Interface edits in an antibody Fv against a Rhodobacterales Hint domain-containing protein

The target is a Hedgehog/Intein (Hint) domain-containing protein from Rhodobacterales, possibly one domain of it: MINPFEGRAAPLSGPARDLLPITPDDNTDLSTVAVALFVETGGTVSFVTVAGETRSVSIGDFSILPVGVMRVLSTGTTASGLHGFLI

The starting design is an antibody Fv, with residues numbered sequentially along each chain: VH: QVQLQQSGPELVRPGVSVKISCKGSGYTFTSYFMHWVKQSHAESLEWIGVIVPAIGATNYNQKFKDKATMTVDISSSTAYLELARLTSEDSAIYYCARFNLRLNGFDYWGQGTLVTVSS VL: DIVMTQTPKFLLVSAGDKVTITCKASQSISNYLTWYQQKPGQSPKLLIYYASNRFTGVPDRFTGSGYGTDFTFTISTVQAEDLAVYFCQQQYQNPLTFGGGTKVEIK

In silico complex, binder last:
Amino acid sequence: MINPFEGRAAPLSGPARDLLPITPDDNTDLSTVAVALFVETGGTVSFVTVAGETRSVSIGDFSILPVGVMRVLSTGTTASGLHGFLI
Amino acid sequence: QVQLQQSGPELVRPGVSVKISCKGSGYTFTSYFMHWVKQSHAESLEWIGVIVPAIGATNYNQKFKDKATMTVDISSSTAYLELARLTSEDSAIYYCARFNLRLNGFDYWGQGTLVTVSS
Amino acid sequence: DIVMTQTPKFLLVSAGDKVTITCKASQSISNYLTWYQQKPGQSPKLLIYYASNRFTGVPDRFTGSGYGTDFTFTISTVQAEDLAVYFCQQQYQNPLTFGGGTKVEIK
Repeated sequence: MINPFEGRAAPLSGPARDLLPITPDDNTDLSTVAVALFVETGGTVSFVTVAGETRSVSIGDFSILPVGVMRVLSTGTTASGLHGFLI
Repeated sequence: QVQLQQSGPELVRPGVSVKISCKGSGYTFTSYFMHWVKQSHAESLEWIGVIVPAIGATNYNQKFKDKATMTVDISSSTAYLELARLTSEDSAIYYCARFNLRLNGFDYWGQGTLVTVSS
Repeated sequence: DIVMTQTPKFLLVSAGDKVTITCKASQSISNYLTWYQQKPGQSPKLLIYYASNRFTGVPDRFTGSGYGTDFTFTISTVQAEDLAVYFCQQQYQNPLTFGGGTKVEIK
């Protein structure tokens, strides 16, 4: 099997290496920074960006939010089925 | 320099409500979370909840859900704690505390607001 | 709720003594533990964050260690100005909870 990700630095605009489920948590950073979020069930998502700013957005079902995120807050988040794209 | 200035002491009768203010200065108010903490006596600290000023969202300790209401006024960089239907058990010092995400801790505290509920 | 058990409740020590305070969490909190100092008549002040890192301006005599459930706070050579109540706090899971405090007095 040929792995095109092996031995290469991944660009931020390319496919992610992995997708991990996120449990929103006011107190814990993601284990690694997500380059985008996937949302299965829409609602409000509240999060801290890699710029250090806290944001909240409404987003629909089965949607991708392409922003660098270091923490997804439980406070202010009603969306569910959240996943982080990882490089 | 970072400062959290709280409103002055309150002496009230049971059954009324009070609203405590906490004015933040010396920093960007919306870049930090604000927490409220109750101190009933020297060795009793209880977390009331958090308000996220940038988005207005709140999370309460279930113990205080029917007692406390947290709000903010971003334009004046001020957080508020309202305590409803006061009883003698609500007599305490109430602190606002700034949460620093980088430290995961309360790096600055207000001076405290003494609330005394007397019959 | 995560229960934080802090011991001892009270210490009477001489200046120059080593003070050791322990804090035990009822479940793992990783290193999400904070230590605060509250001098008489003052609000709490942050001393140690992430279990072992000193906050800005905190003297070297204050140290913290631990991971998981068992945490230790130490004052290597206590000074008269260290008279205070010391609190641990878990910052891992809402509701955030504090230890019961340790009153340190200097004889």

The site spans target strand residues S46, V48, G52 to S56 and R71, and loop residues D25 to T28, L73, T75 and G76. The heavy chain covers the strands and T75, while the light chain meets the loop around N27. All structures and outcomes here are computed by a model, so the effects are plausible but untested.

Round 1 tests heavy L101D, which is predicted to bind worse than the starting design. The leucine, in CDR-H3, rests against target V48 and R71, whereas with aspartate the model cannot place the antibody reliably. A carboxylate might pair with arginine, but it is probably a poor substitute for a nonpolar surface beside valine.

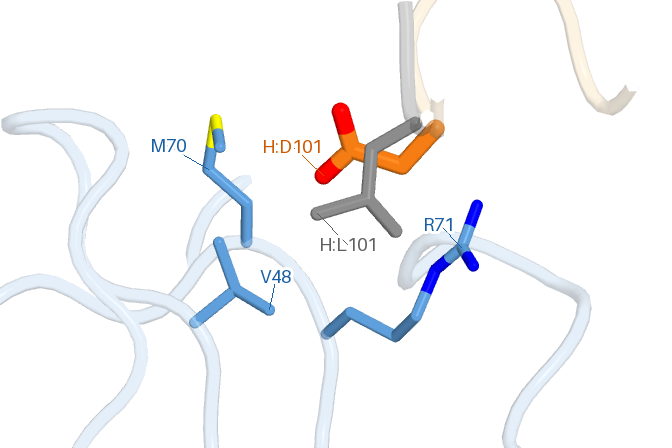
Heavy L101D near target V48, M70 and R71, with the old side chain gray, the new one orange and target residues blue. Throughout, dashed lines are the polar contacts of just the one model drawn; the text follows the consensus of the predictions, so the two can differ.

In round 2, heavy N59R comes out far behind in the prediction. This CDR-H2 asparagine lies against target T75 and hydrogen-bonds to it. Arginine leaves the complex uncertain, perhaps because its long, charged side chain cannot reproduce that close fit.

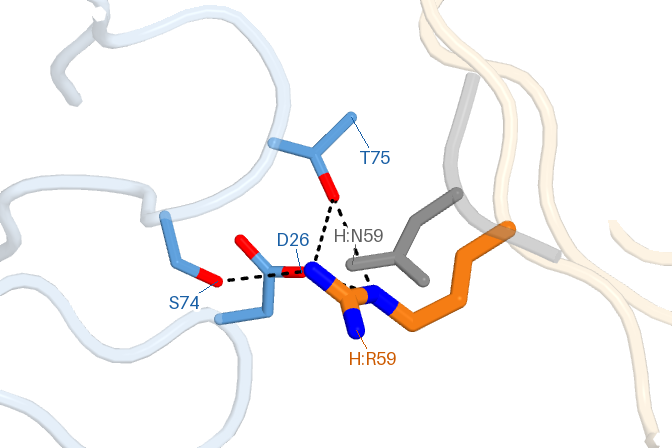
Heavy N59R beside target D26, S74 and T75.

Heavy L101N, in round 3, is predicted to weaken binding, and no dependable arrangement replaces the leucine's contacts with target V48 and R71. Since asparagine is neutral, the shortcoming it shares with aspartate is likely polarity rather than charge.

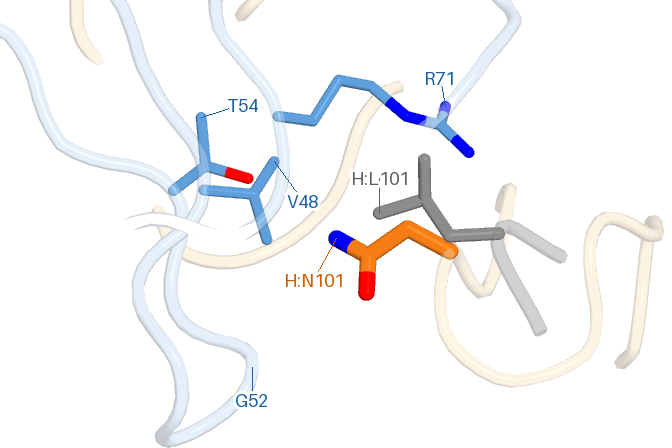
Heavy L101N near target V48, T54 and R71.

Round 4 combines heavy F33Y/I55V, and the pair is much less likely to bind, by the model. Heavy F33, in CDR-H1, covers target T54 and L73, and heavy I55, in CDR-H2, lies along target R55 and S56. Adding a hydroxyl to one and trimming a carbon from the other leaves the docking unresolved, and either edit could be responsible.

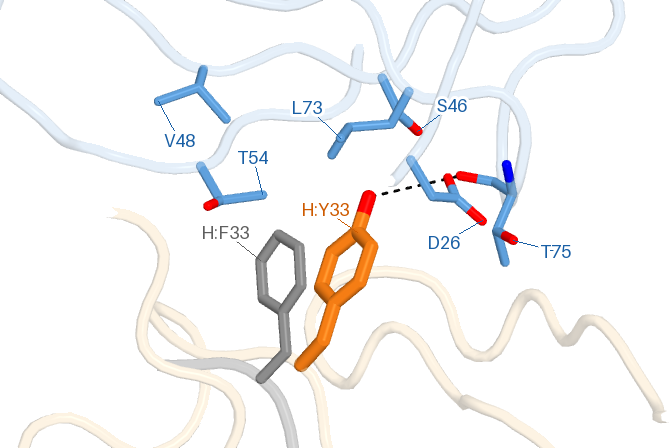
Heavy F33Y with target V48, T54 and L73 among its neighbors.

Heavy A57H/N59S is predicted to be very harmful in round 5. Both original CDR-H2 residues sit against target T75, and the variant has no trustworthy placement. Histidine may crowd the threonine, or serine may be too short to keep the asparagine's hydrogen bond.

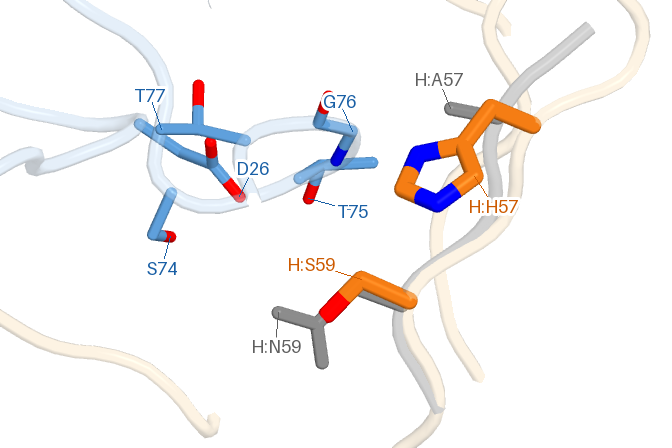
Heavy A57H/N59S near target S74, T75 and G76, with the variant laid onto the earlier design's pose.

In round 6, heavy V52H/T58I falls far behind in the prediction. In CDR-H2, heavy V52 only grazes target T54 and T75, and heavy T58 grazes T75, yet the edited antibody finds no convincing orientation. Such light contacts do not explain the loss, though added bulk or a disturbed loop might.

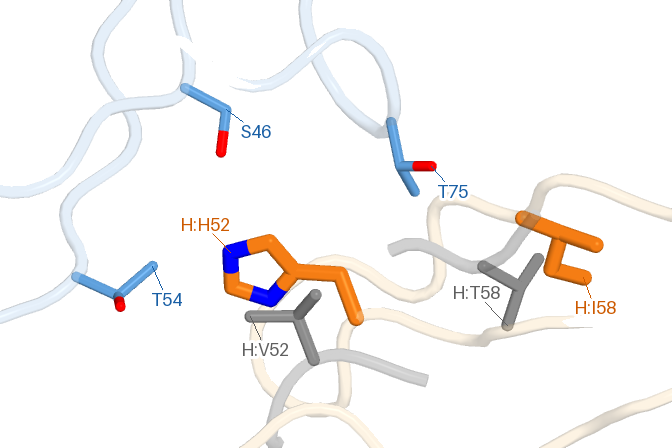
Heavy V52H/T58I near target S46, T54 and T75.

Round 7 makes heavy F33N, which is predicted to bind far worse. The ring that covers target T54 and L73 gives way to a small amide, and the modelled complex becomes unreliable. This suggests that the position needs a broad side chain with ample nonpolar surface.

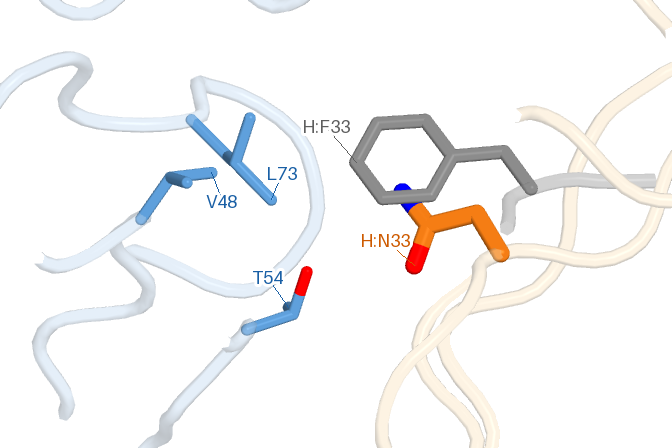
Heavy F33N facing target V48, T54 and L73.

Heavy V50Q, in round 8, leaves predicted binding about the same. The CDR-H2 valine is at the fringe of target D26 and T75, and glutamine reaches far enough to hydrogen-bond to both. Meanwhile, heavy N104 in CDR-H3 loses its bond to the target N27 backbone, which may offset the gain. The edit is not kept.

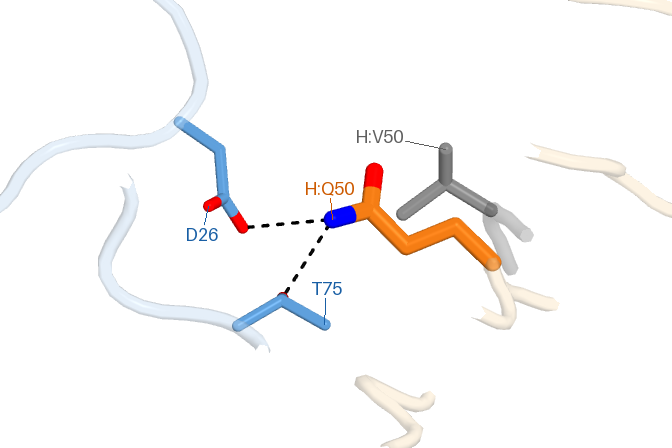
Heavy V50Q beside target D26 and T75.

For round 9, heavy S31A/I55Q is predicted to weaken binding greatly. Alanine removes a CDR-H1 hydroxyl that skims target E53, while glutamine puts a polar group where isoleucine lies along target R55 and S56. The model settles on no clear complex, and the two effects cannot be separated.

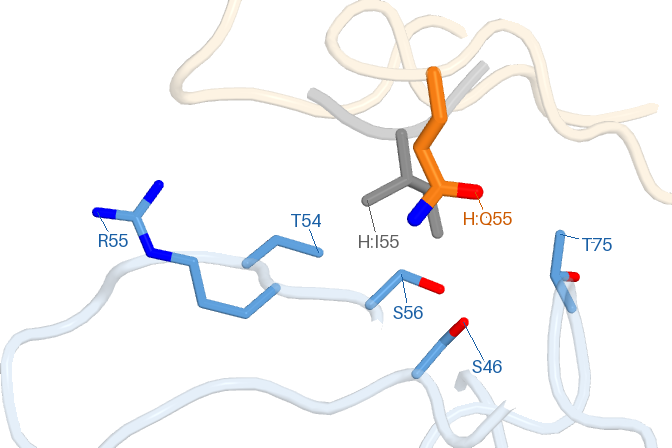
Heavy I55Q near target T54, R55 and S56, with the variant laid onto the earlier design's pose.

Round 10 tries heavy V50T, which is predicted to be harmless but no help. Threonine makes no lasting target contact in place of the valine's faint ones with D26 and T75. Together with glutamine, it suggests a tolerant position that contributes little. The starting design remains the best design so far.

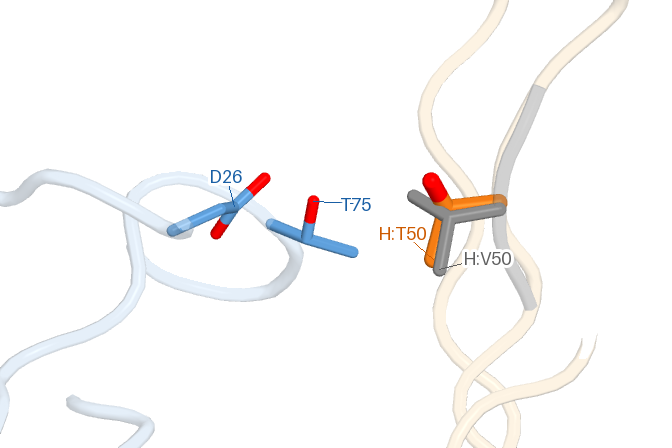
Heavy V50T near target D26 and T75.

In round 11, heavy V52I/light Y92L comes out ahead in the prediction. The longer isoleucine turns a glancing contact into packing against target T75. In CDR-L3, the tyrosine only brushes target D25, N27 and T28, whereas the leucine's backbone hydrogen-bonds to N27, perhaps because a smaller side chain lets the loop approach. Neither edit can be credited alone, and both are carried forward.

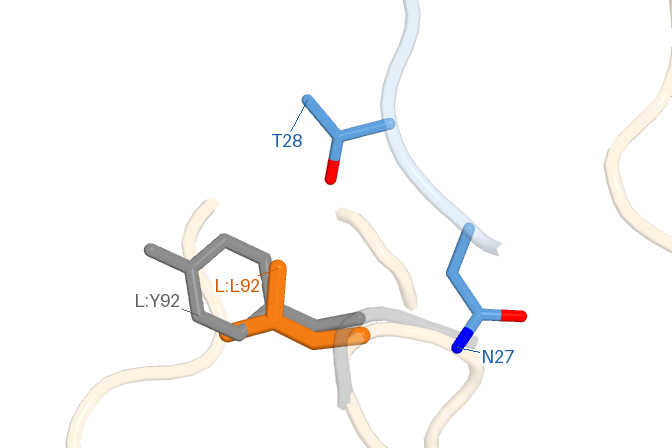
Light Y92L beside target N27 and T28.

Heavy I55R, in round 12, is predicted to bind far worse than the best design so far. The isoleucine now lies across target T54, R55 and S56, and arginine leaves the docking in doubt. It likely loses that compact fit while bringing a positive charge near target R55.

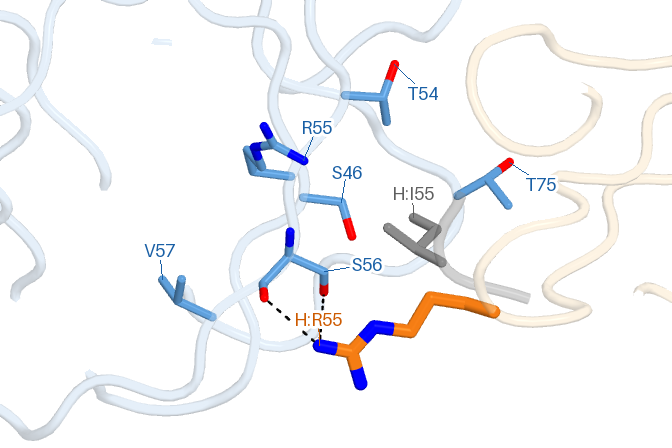
Heavy I55R against target T54, R55 and S56.

Round 13 tests heavy I55V alone, and it is less likely to bind, by the model. Valine stays against target S56 but no longer packs with T54 or R55, and a new hydrogen bond from heavy S31 to target E53 does not make up the difference. Nonpolar character seems insufficient here without isoleucine's reach.

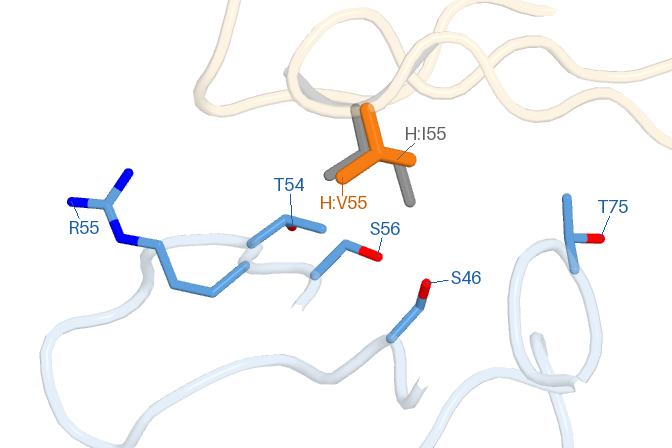
Heavy I55V beside target T54, R55 and S56.

Light Q91G is predicted to strengthen binding in round 14 and is carried forward. Glutamine and glycine alike make only marginal contact with target N27, and heavy N104 loses its hydrogen bonds to the N27 backbone and target R71. The contacts therefore do not explain the gain, although glycine may give CDR-L3 useful room or flexibility.

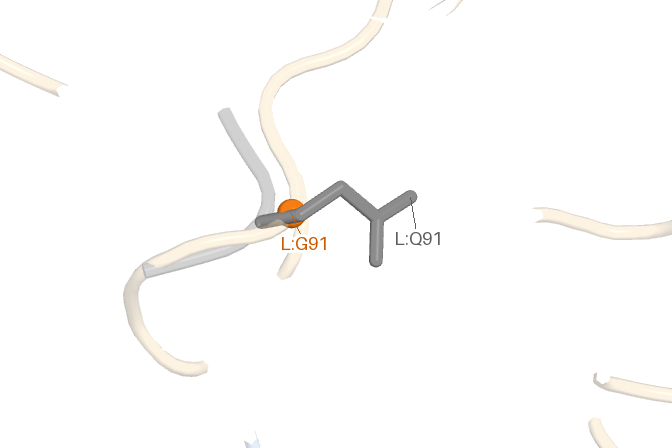
Light Q91G, with no target residue close enough to be drawn.

Round 15 pairs heavy R102H/light N94H, which comes out far behind in the prediction. Heavy R102, in CDR-H3, forms a salt bridge with target D29, though it also sits near the like charge of target R71. Light N94, in CDR-L3, hydrogen-bonds to target D26 and N27. With the histidines the model finds no secure fit, and losing either the salt bridge or the amide's bonds could account for it.

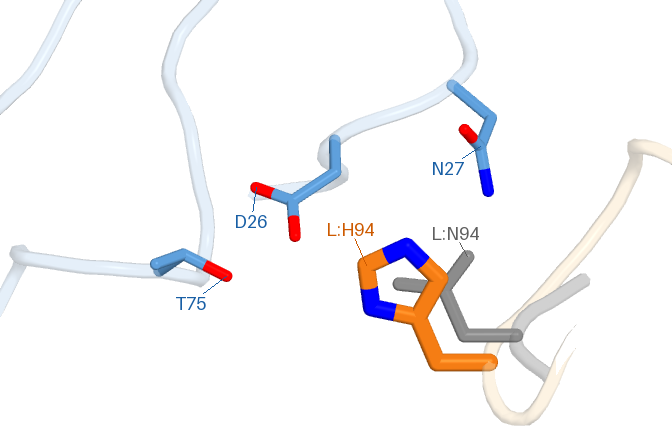
Light N94H near target D26, N27 and T75.

In round 16, light G91E is predicted to be harmful. Glutamate, like glycine, hardly reaches target N27. Heavy N104 regains its bonds to target N27 and R71, and light Y32 in CDR-L1 settles against target T28, but the backbone bond from light L92 to N27 disappears. Glutamine also trails glycine, so a long side chain here may hinder the loop, and the heavy N104 bonds appear dispensable.

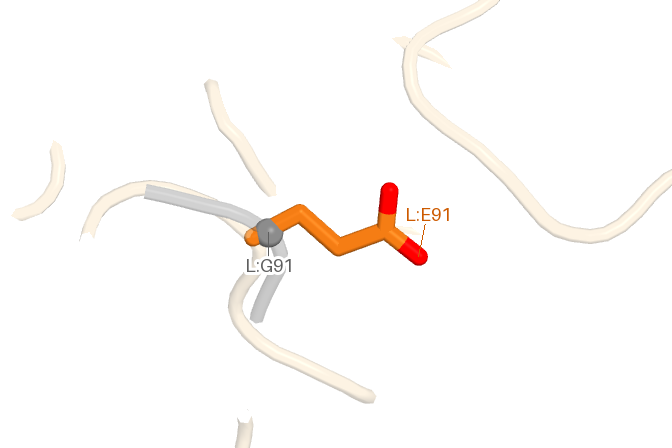
Light G91E, with no target residue near enough to appear.

Heavy F33W, in round 17, is predicted to bind better and is kept. Tryptophan preserves the aromatic contact with target L73 and adds a hydrogen bond to target T54, presumably through its ring NH. Light Y32 comes to rest on target T28, while heavy I52 draws away from target T75. The indole likely offers a donor without sacrificing the broad surface that asparagine lacks.

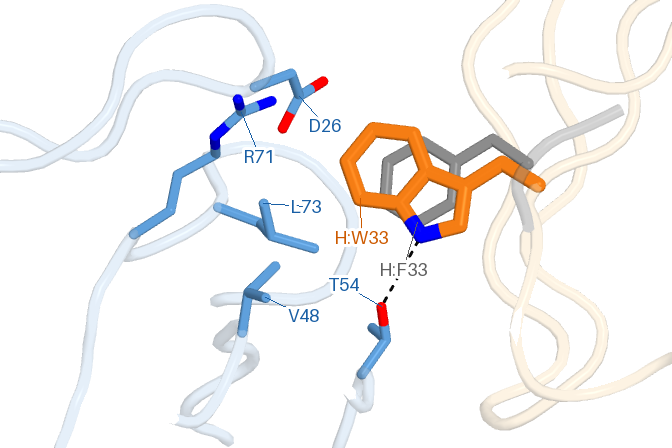
Heavy F33W among target V48, T54 and L73.

Round 18 makes heavy L101A, which is much less likely to bind, by the model. Alanine gives up the leucine's contact with target V48 and merely grazes target R71, although heavy I52 returns to target T75. Taken with aspartate and asparagine, this suggests that the position needs both length and nonpolar character.

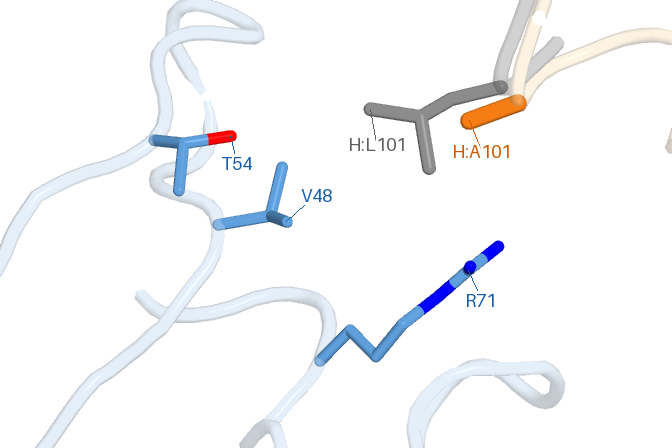
Heavy L101A near target V48, T54 and R71.

The best design overall carries heavy F33W/V52I and light Q91G/Y92L. It is predicted to bind far better than the start, with moderate confidence in its modelled interface. Its sequence is: VH: QVQLQQSGPELVRPGVSVKISCKGSGYTFTSYWMHWVKQSHAESLEWIGVIIPAIGATNYNQKFKDKATMTVDISSSTAYLELARLTSEDSAIYYCARFNLRLNGFDYWGQGTLVTVSS VL: DIVMTQTPKFLLVSAGDKVTITCKASQSISNYLTWYQQKPGQSPKLLIYYASNRFTGVPDRFTGSGYGTDFTFTISTVQAEDLAVYFCQQGLQNPLTFGGGTKVEIK

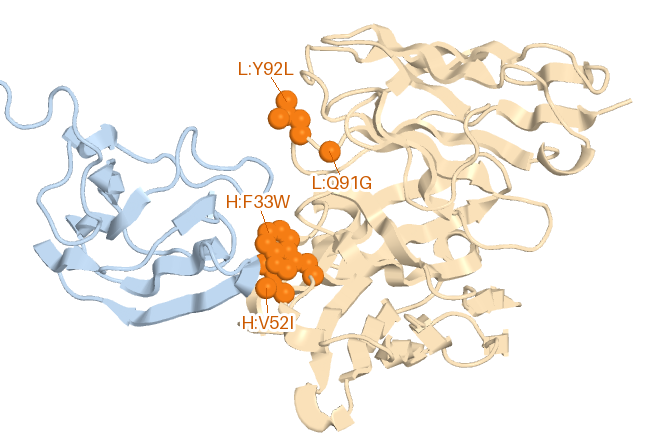
The final complex, with the target pale blue, the binder pale orange and the side chains that differ from the start as orange spheres.

Against this target, the predictions favor substantial nonpolar side chains over the strands: leucine at heavy 101 against target V48, isoleucine at heavy 55 across target T54 to S56, and tryptophan at heavy 33, covering target L73 and hydrogen-bonding to T54. Heavy I52, introduced together with light L92, also ends up against target T54, and heavy S31 bonds to target E53. The target's loops appear to suit compact partners, with heavy A57 and N59 at T75, and light N94 and the light L92 backbone bonding to the D26 and N27 region. Light Y32 covers target T28, and glycine is preferred at light 91.

The predictions disfavor shortening heavy 55 or 101 or making them polar, a small amide at heavy 33, arginine at heavy 59 and glutamate at light 91. Heavy R102 and light N94 are best retained, though they are tested only together. Heavy 50 tolerates change without benefit, showing that extra hydrogen bonds alone need not improve predicted binding.